User: The target is 7,8-dihydroneopterin aldolase from Saprospiraceae: MAKIKLDGMSFYAHHGYYTHERTRGNNYMVDVTVETNIDGAALDDDLHQTINYEIIYRICSDIMEEPCKLIETVAFRIAHEIKKTFPKLKNIVVVLHKIKPELGGPVQSAQIIYKLK

The starting binder is this antibody Fv: VH: EVQLQESGPSLVKPSQTLSLTCSVTGDSVTDNSWSWIRKFPGNKLEYMGYIDPVGGTKYHPSLKSRISITRDTSKNQYYLQLNSVTTEDTATYYCARIRDDYWGQGTSVTVSS VL: DIVLTQSPATLSVTPGDSVSLSCRASQSTAVTIHWYQQKSHESPRLLIKYASVLESGIPSRFSGSGSGTDFTLSINSVETEDFGMYFCQQRNKRRLTFGGGTKLEIK

Co-folded model of the target and the binder:
């Protein structure tokens, strides 16, 4: 089993509980980690036997374009859509960062870490 | 299981308003994006618009002046309203959940005097 | 706006033939194409998502390929149940558009 990561996917998106947050938008970053068997792909040097990073990015991009009130909901949807698309993946971890959230003081990010086994 | 069911009139007169209901079971209308799609005679599909989880809407530009998509969270329903219909609005209307393969069975609407 | 052009408009085949249906986007997209089948008197059914991923429950004779502007749906050994309309759909920046469709019919 190997871990495959797609780190630092940046998005400008309109999630937020309050209307002004959704109107203004915010910067987000998404990290995805999955566990999969790569032995066949490595032995044969064959892309068809390994995960397609472009499809994982597309899943994240599509879901980030759909406004939600809670970043927890976004992370949940990303993880479950990845699992639905690639059912053999294990231990999917999604980290969604809301950059510089409005909390009444300086905060670099608020993060949700969602794991789907 | 997620299920969608369209309901509304099968016949509407020109210049009137077409009003359709989509009843949703197995999911909440606030948890996903919900859409209306229509199929014209001649098998052409048109994506009419959707309502997102936060109540925002996006409409096909050609319909923007006549269309409204709304929802009632207590009834778990969402609605299509298409004003000032003409015979060119005759079609089968579908409700569908965006991103997933959940569609209603469709409802045939004829616009005729 | 992204326009999806499907060709051919009609494809007449005998069961057992292998076929390819084309969908061309008017501009290169970072967002992939999805494929739907619609048989007479039925709702559309998702076949392929993200250009190449077979939806659960869809027979393995269906496959999808392509990137950028050019996408293909392939059916290896068409069966009688496969006749009907085929649509590509593009989802990009909350815009959803369908292609004009290809009718697959018996020769």
């Amino acid at each position: 089993m190997a871990k495959i990561k797609l780190d630092g996917m940046s998005f400008y998106a309109h999630h937020g509980y309050y209307t002004h947050e959704r109107t203004r938008g915010n910067n987000y970053m998404v990290d995805v980690t999955v566990e999969t068997n790569i032995d066949g792909a490595a032995l044969d040097d064959d892309l068809h036997q390994t995960i397609n990073y472009e499809i994982i990015y597309r899943i994240c991009s599509d879901i980030m374009e759909e406004p939600c009130k809670l970043i927890e909901t976004v992370a949940f949807r990303i993880a479950h859509e990845i699992k639905k698309t690639f059912p053999k993946l294990k231990n999917i971890v999604v980290v969604l960062h809301k950059i510089k959230p409005e909390l009444g003081g300086p905060v670099q990010s608020a993060q949700i870490i969602y794991k789907l086994k | 299981e997620v299920q969608l069911q369209e309901s509304g009139p099968s016949l509407v007169k020109p210049s009137q308003t077409l009003s359709l209901t989509c009843s949703v079971t197995g999911d909440s209308v606030t948890d996903n994006s919900w859409s209306w799609i229509r199929k014209f005679p001649g098998n052409k599909l048109e994506y009419m618009g959707y309502i997102d989880p936060v109540g925002g809407t996006k409409y096909h530009p050609s319909l923007k002046s006549r269309i409204s998509i709304t929802r009632d969270t207590s009834k778990n329903q969402y609605y299509l309203q298409l004003n000032s219909v003409t015979t060119e609005d005759t079609a089968t209307y579908y409700c569908a959940r965006i991103r997933d393969d959940y569609w209603g069975q469709g409802t045939s609407v004829t616009v005729s005097s | 706006d992204i326009v999806l052009t499907q060709s051919p408009a009609t494809l007449s085949v005998t069961p057992g033939d292998s076929v390819s249906l084309s969908c061309r986007a008017s501009q290169s997209t970072a967002v992939t194409i999805h494929w739907y089948q619609q048989k007479s008197h039925e709702s559309p059914r998702l076949l392929i998502k993200y250009a190449s991923v077979l939806e659960s429950g869809i027979p393995s004779r269906f496959s999808g390929s392509g990137s950028g502007t050019d996408f293909t749906l392939s059916i290896n050994s068409v069966e009688t149940e496969d006749f009907g309309m085929y649509f590509c759909q593009q989802r990009n920046k909350r815009r959803l558009t369908f292609g004009g469709g290809t009718k697959l019919e018996i020769k």

Where does it sit?

Expert: The structures and changes in binding here are all predictions, not measurements. H: and L: mark the binder's heavy and light chains, unprefixed residues are the target's, and numbering is sequential along each chain.

The light chain covers a largely helical surface, with hydrophobic Ile55 and Ile59 among Glu54, Arg58, Asp62, Glu65, Glu81 and Thr85. The heavy chain meets the loop from Glu66 to Lys69, along with Arg22, Arg77 and Lys84. Each step is compared with the reference, the best design so far.

User: The first step is L:threonine 32 to serine, in CDR-L1, where the threonine rests against Arg58. Is the effect on affinity enhancing, neutral or detrimental?

Expert: Neutral, by prediction, so the start remains the reference. Serine still meets Arg58, suggesting that the methyl group is dispensable. L:Val31 gains contact with Glu54 and Ile55, while L:Ala30 loses its backbone hydrogen bond to Arg58.

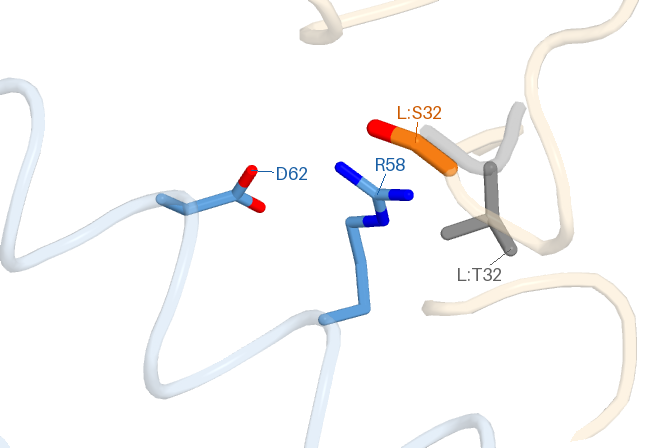
L:threonine 32 to serine near Arg58 and Asp62, with the old side chain gray, the new one orange and target residues blue. In every panel, a dashed line is a polar contact in that particular model; the description keeps to bonds found in a majority of the models.

User: Next come H:serine 33 to isoleucine, H:aspartate 100 to glutamate and L:tyrosine 50 to asparagine. The serine hydrogen-bonds to Glu66, the aspartate pairs with Lys84, and the tyrosine lies against Ile55, Arg58 and Ile59. Does this improve binding, or is it a liability?

Expert: It's a large predicted liability and is dropped. The variant cannot be placed reliably, so its contacts are unknown. Removing a hydroxyl beside Glu66 and a ring from the hydrophobic patch could both hurt, but neither is isolated.

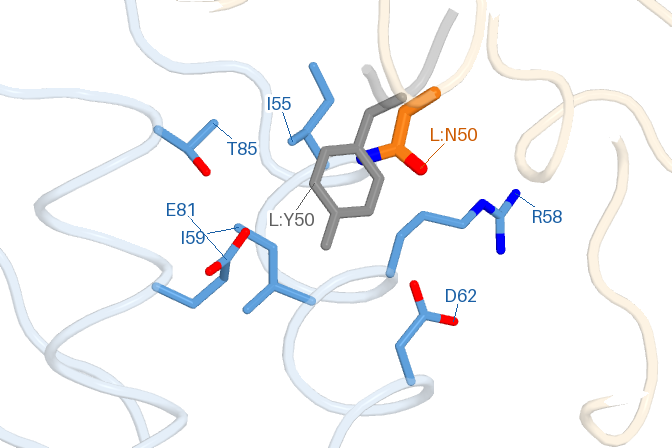
L:tyrosine 50 to asparagine, overlaid on the reference pose near Ile55, Arg58 and Ile59.

User: Take H:valine 54 to phenylalanine, L:threonine 32 to serine, L:valine 53 to isoleucine and L:asparagine 92 to leucine. H:Val54, in CDR-H2, touches Arg22, Pro67, Cys68 and Lys69. L:Thr32 meets Arg58, L:Val53 meets Thr85, and L:Asn92 has no lasting partner. Which way, if any, does binding move?

Expert: Upward in the prediction, and this becomes the reference. H:Phe54 presents a broader face to the same residues, while L:Ile53 in CDR-L2 extends to Ile55 and Phe86. L:Leu92 grazes Arg58, and CDR-L1 shifts much as before, with L:Val31 also reaching Arg58. Fuller nonpolar packing is a plausible cause, though no mutation can be credited individually.

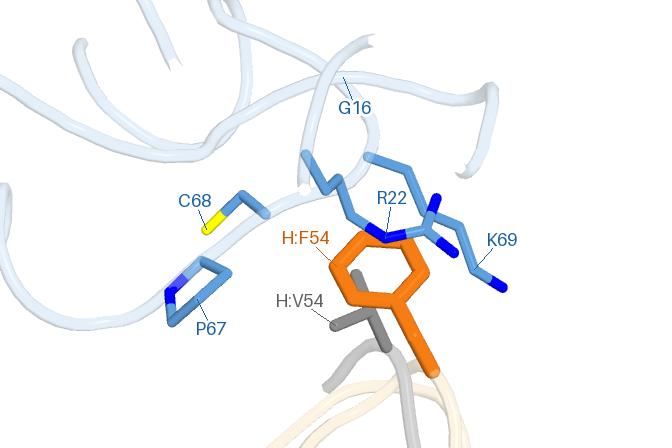
H:valine 54 to phenylalanine beside Arg22, Pro67, Cys68 and Lys69.

User: Now L:lysine 49 to tryptophan, L:isoleucine 53 to threonine, L:arginine 91 to leucine and L:arginine 94 to asparagine. The framework lysine pairs with Glu81 and hydrogen-bonds to Thr85, and the isoleucine meets Ile55, Thr85 and Phe86. In CDR-L3, L:Arg91 brushes Asp62 and Glu65, while L:Arg94 contacts Glu65 and Glu66. Tighter or looser than the reference?

Expert: Far looser, as modelled, with no dependable placement, so the reference stands. Stripping positive charges that face acidic residues may be responsible, as may tryptophan's bulk or threonine's polarity.

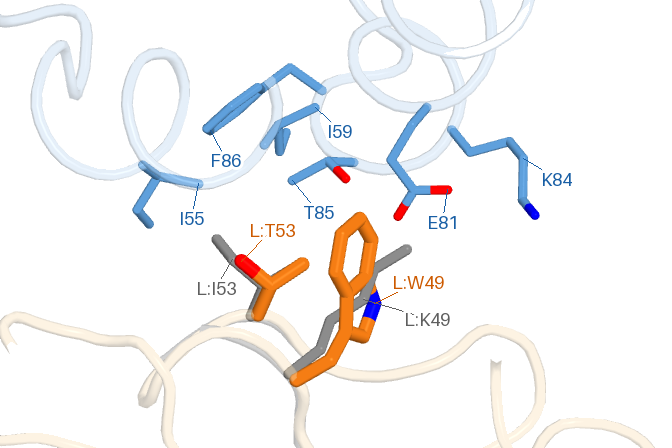
L:lysine 49 to tryptophan and L:isoleucine 53 to threonine, overlaid on the reference pose near Ile55, Glu81, Thr85 and Phe86.

User: How would you classify H:asparagine 32 to histidine? This CDR-H1 residue only skims Glu66 and Arg77.

Expert: As enhancing, by prediction, and it is carried forward. Histidine skims the same residues, and L:Lys93 loses a backbone hydrogen bond to Glu65, so the contacts don't explain the gain.

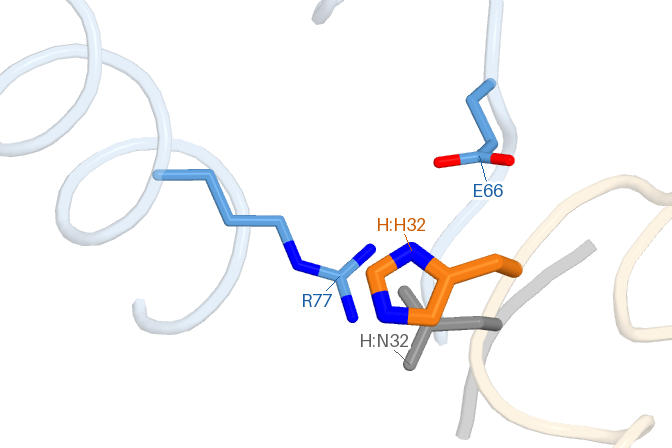
H:asparagine 32 to histidine near Glu66 and Arg77.

User: Consider H:phenylalanine 54 to tryptophan, L:tyrosine 50 to phenylalanine and L:arginine 91 to lysine. H:Phe54 lies between Arg22 and the Pro67 loop. L:Tyr50 covers Ile55, Arg58 and Ile59 and now hydrogen-bonds to Asp62, which L:Arg91 grazes. Improvement or liability?

Expert: A predicted liability, so it is set aside. Both new rings keep their packing partners, and L:Lys91 brushes Glu65. However, the bond to Asp62 goes, as does a hydrogen bond from H:Ser33 to Glu66. Tryptophan might nudge the heavy chain out of position, but the mutations are confounded.

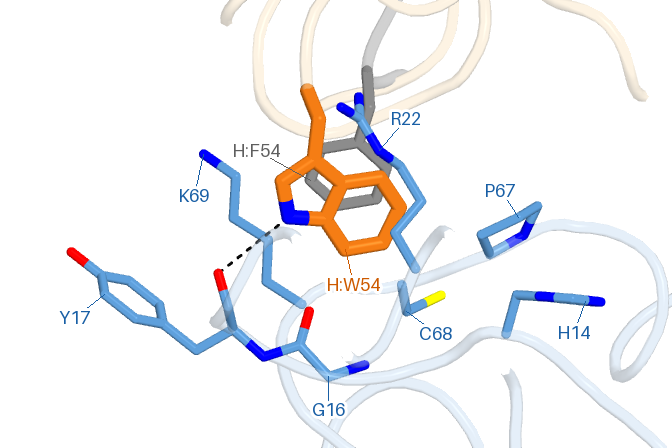
H:phenylalanine 54 to tryptophan beside Arg22, Pro67, Cys68 and Lys69.

User: In what direction does L:tyrosine 50 to phenylalanine move binding alone, given the same starting contacts?

Expert: Predicted binding stays put, as does the reference. The ring still covers Ile55, Arg58 and Ile59 without the bond to Asp62. Elsewhere, H:Arg99 pairs with Asp62 and H:Pro53 reaches Pro67. The hydroxyl seems optional, so the previous loss probably involves the other mutations.

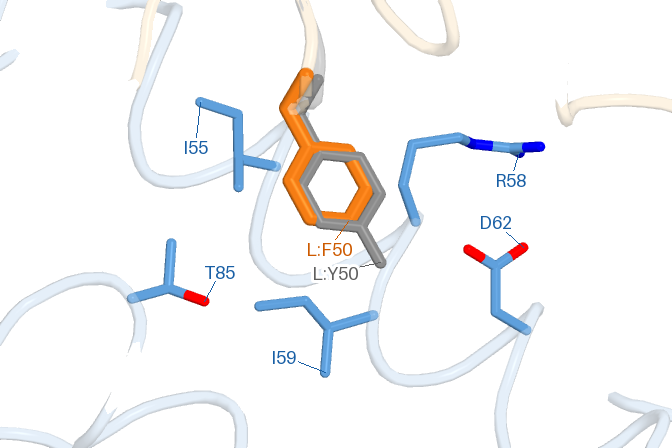
L:tyrosine 50 to phenylalanine among Ile55, Arg58, Ile59 and Asp62.

User: And with L:tyrosine 50 to asparagine alone, at that same patch, is the variant tighter or looser?

Expert: Looser, the prediction says, and it is not kept. Asparagine touches only Ile55, although H:Arg99 and H:Pro53 make the same gains as with phenylalanine. That points to the ring, which can cover the isoleucines and the long Arg58 side chain as a small amide cannot.

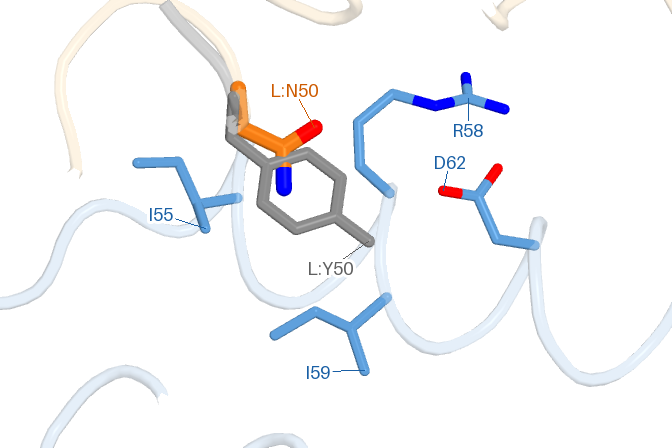
L:tyrosine 50 to asparagine among Ile55, Arg58, Ile59 and Asp62.

User: Classify H:histidine 32 to tyrosine, H:aspartate 100 to leucine and L:isoleucine 53 to valine together. The histidine skims Glu66 and Arg77, the aspartate no longer has a steady partner, and the isoleucine meets Ile55, Thr85 and Phe86.

Expert: Neutral in the prediction, leaving the reference unchanged. H:Tyr32 settles against Arg77, H:Leu100 finds no partner, and L:Val53 keeps only Thr85. H:Pro53 also reaches Pro67, and L:Arg94 pairs with Glu66. Gains may offset losses, or each change may matter little.

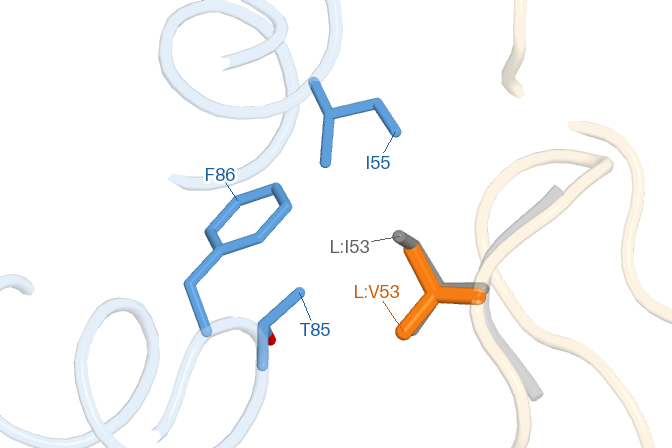
L:isoleucine 53 to valine near Ile55, Thr85 and Phe86.

User: L:Ile33 makes no regular contact with the target. Does L:isoleucine 33 to valine help or hurt?

Expert: Neither; it is predicted to be neutral and isn't adopted. Valine also stays clear of the target, which probably explains this. The salt bridge from H:Arg99 to Asp62 reappears without evident benefit.

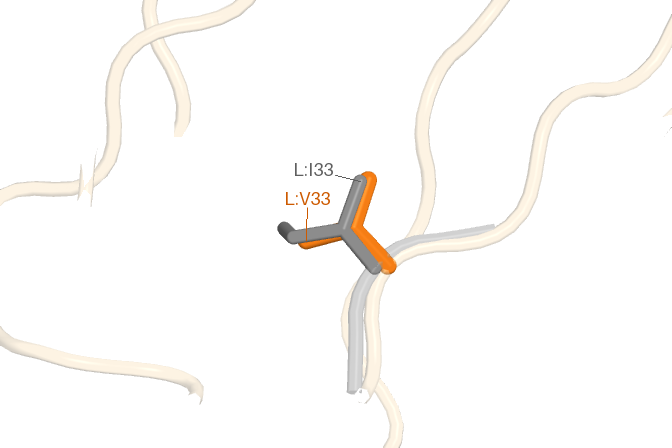
L:isoleucine 33 to valine, with no target residue close enough to show.

User: Next are H:phenylalanine 54 to tyrosine, L:leucine 92 to valine and L:arginine 94 to glutamine. The phenylalanine sits against Arg22 and the Pro67 loop, the leucine grazes Arg58, and the arginine rests on Glu65. Where does binding go?

Expert: Downward, as computed, so the reference holds. H:Tyr54 keeps its packing and adds hydrogen bonds to the Gly16 and Cys68 backbones. But L:Val92 loses touch with the target, and L:Gln94 only brushes Glu65. Losing a positive charge beside the glutamates may outweigh the new bonds, though tyrosine could carry its own cost.

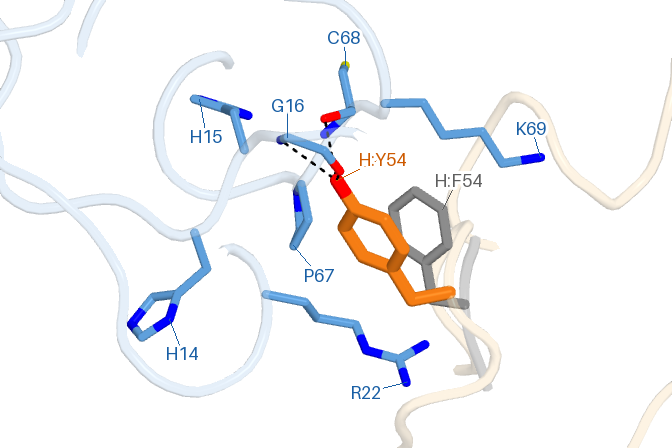
H:phenylalanine 54 to tyrosine beside Gly16, Arg22, Pro67 and Cys68.

User: Take H:phenylalanine 54 to glutamate, L:tyrosine 50 to glutamate and L:isoleucine 53 to threonine. These residues cover the Pro67 loop and the patch around Ile55, Ile59 and Phe86. Tighter or looser?

Expert: Much looser by prediction, with no trustworthy pose, and it is discarded. Polar groups replace nonpolar surface in both regions, and L:Glu50 would put a like charge near Asp62. Either could contribute.

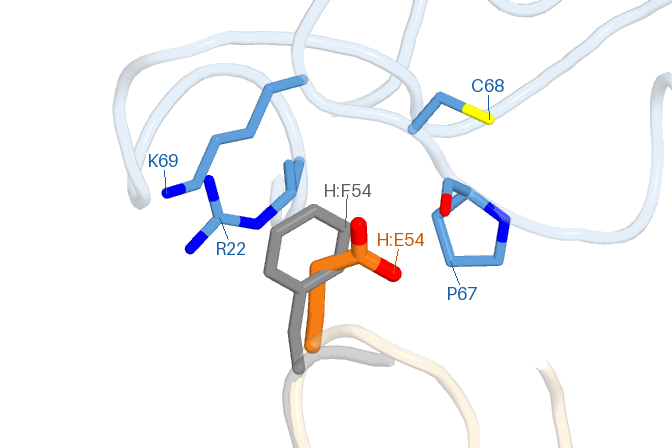
H:phenylalanine 54 to glutamate, overlaid on the reference pose near Arg22, Pro67, Cys68 and Lys69.

User: What about L:alanine 30 to threonine, L:arginine 91 to asparagine and L:lysine 93 to histidine? The alanine lightly touches Glu54 and Arg58, the arginine Asp62, and the lysine Glu65. Enhancing, neutral or detrimental?

Expert: Enhancing, according to the prediction, making this the new reference. L:Thr30 hydrogen-bonds to Arg58 and L:His93 to Glu65, while L:Asn91 still grazes Asp62. The contacts of H:Pro53 with Pro67 and L:Arg94 with Glu66 return too. Well-placed hydrogen bonds may be worth more here than loosely held charges, though the credit cannot be divided.

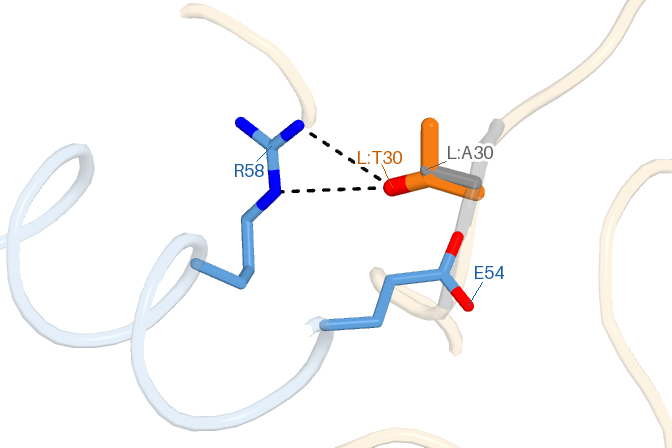
L:alanine 30 to threonine near Glu54 and Arg58.

User: Now H:histidine 32 to tyrosine, H:serine 33 to threonine, H:arginine 99 to proline and L:histidine 93 to asparagine. H:His32 skims Glu66 and Arg77, H:Ser33 bonds to Glu66, H:Arg99 rests on Asp62, and L:His93 bonds to Glu65. Improvement or liability?

Expert: A modelled liability, so none is kept. H:Tyr32 leans on Arg77 and H:Thr33 preserves the bonds to Glu66. However, H:Pro99 has no steady contact, L:Asn93 merely brushes Glu65, and those returning H:Pro53 and L:Arg94 contacts disappear. A weaker hold on the acidic stretch is a likely reason, and proline may also reshape CDR-H3.

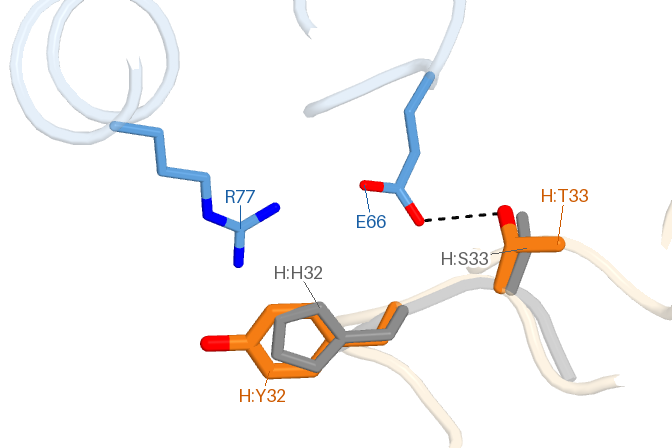
H:serine 33 to threonine and H:histidine 32 to tyrosine near Glu66 and Arg77.

User: H:Asp101, in CDR-H3, has no consistent target partner. Which way does H:aspartate 101 to glutamate move binding?

Expert: Neither way, in the prediction, and the reference stays. Glutamate keeps the charge and also finds no partner, so the extra length seems irrelevant.

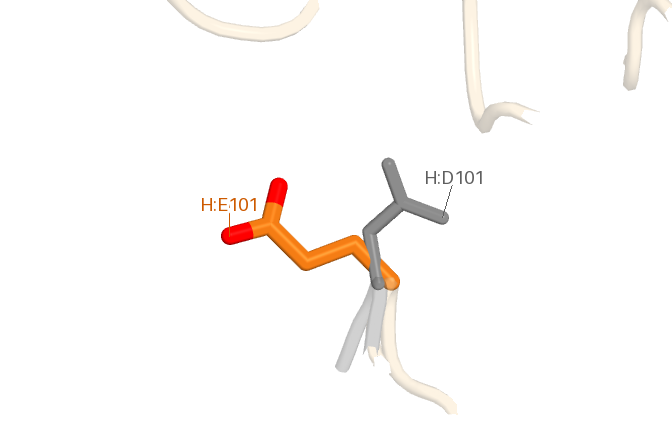
H:aspartate 101 to glutamate, with no target residue close enough to show.

User: Which design is best overall?

Expert: The one carrying H:His32, H:Phe54, L:Thr30, L:Ser32, L:Ile53, L:Asn91, L:Leu92 and L:His93. It is predicted to bind far better than the start, with a confidently modelled interface: VH: EVQLQESGPSLVKPSQTLSLTCSVTGDSVTDHSWSWIRKFPGNKLEYMGYIDPFGGTKYHPSLKSRISITRDTSKNQYYLQLNSVTTEDTATYYCARIRDDYWGQGTSVTVSS VL: DIVLTQSPATLSVTPGDSVSLSCRASQSTTVSIHWYQQKSHESPRLLIKYASILESGIPSRFSGSGSGTDFTLSINSVETEDFGMYFCQQNLHRRLTFGGGTKLEIK

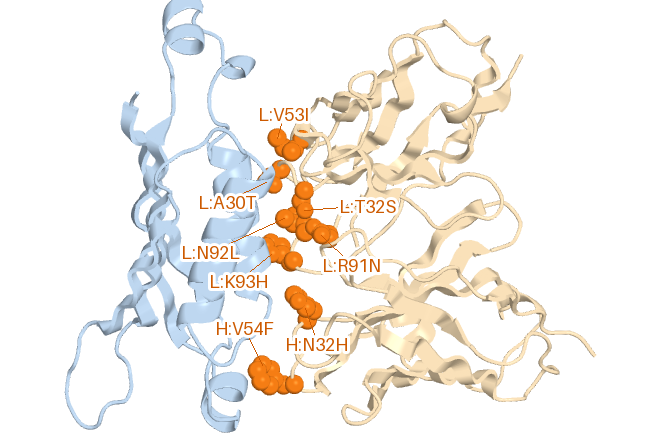
The final complex, with the target pale blue, the binder pale orange and side chains that differ from the start as orange spheres.

User: What does this target want from a binder?

Expert: The predictions favor an aromatic ring at L:50 over Ile55, Arg58 and Ile59, with the hydroxyl optional. They also favor histidine over asparagine at H:32, for unclear reasons. Evidence from combined mutations supports phenylalanine at H:54 against the Pro67 loop and a nonpolar branched residue at L:53 near Thr85.

Around that packing, the best design places hydrogen-bonding side chains at L:30 for Arg58, L:93 for Glu65 and H:33 for Glu66. It keeps positive residues at L:49, L:94 and H:99, facing Glu81, Glu66 and Asp62.

The predictions argue against a small polar residue at L:50. Less directly, they warn against making H:54 acidic or L:53 polar, enlarging the H:54 ring, or stripping the positive charges that engage the target's acids.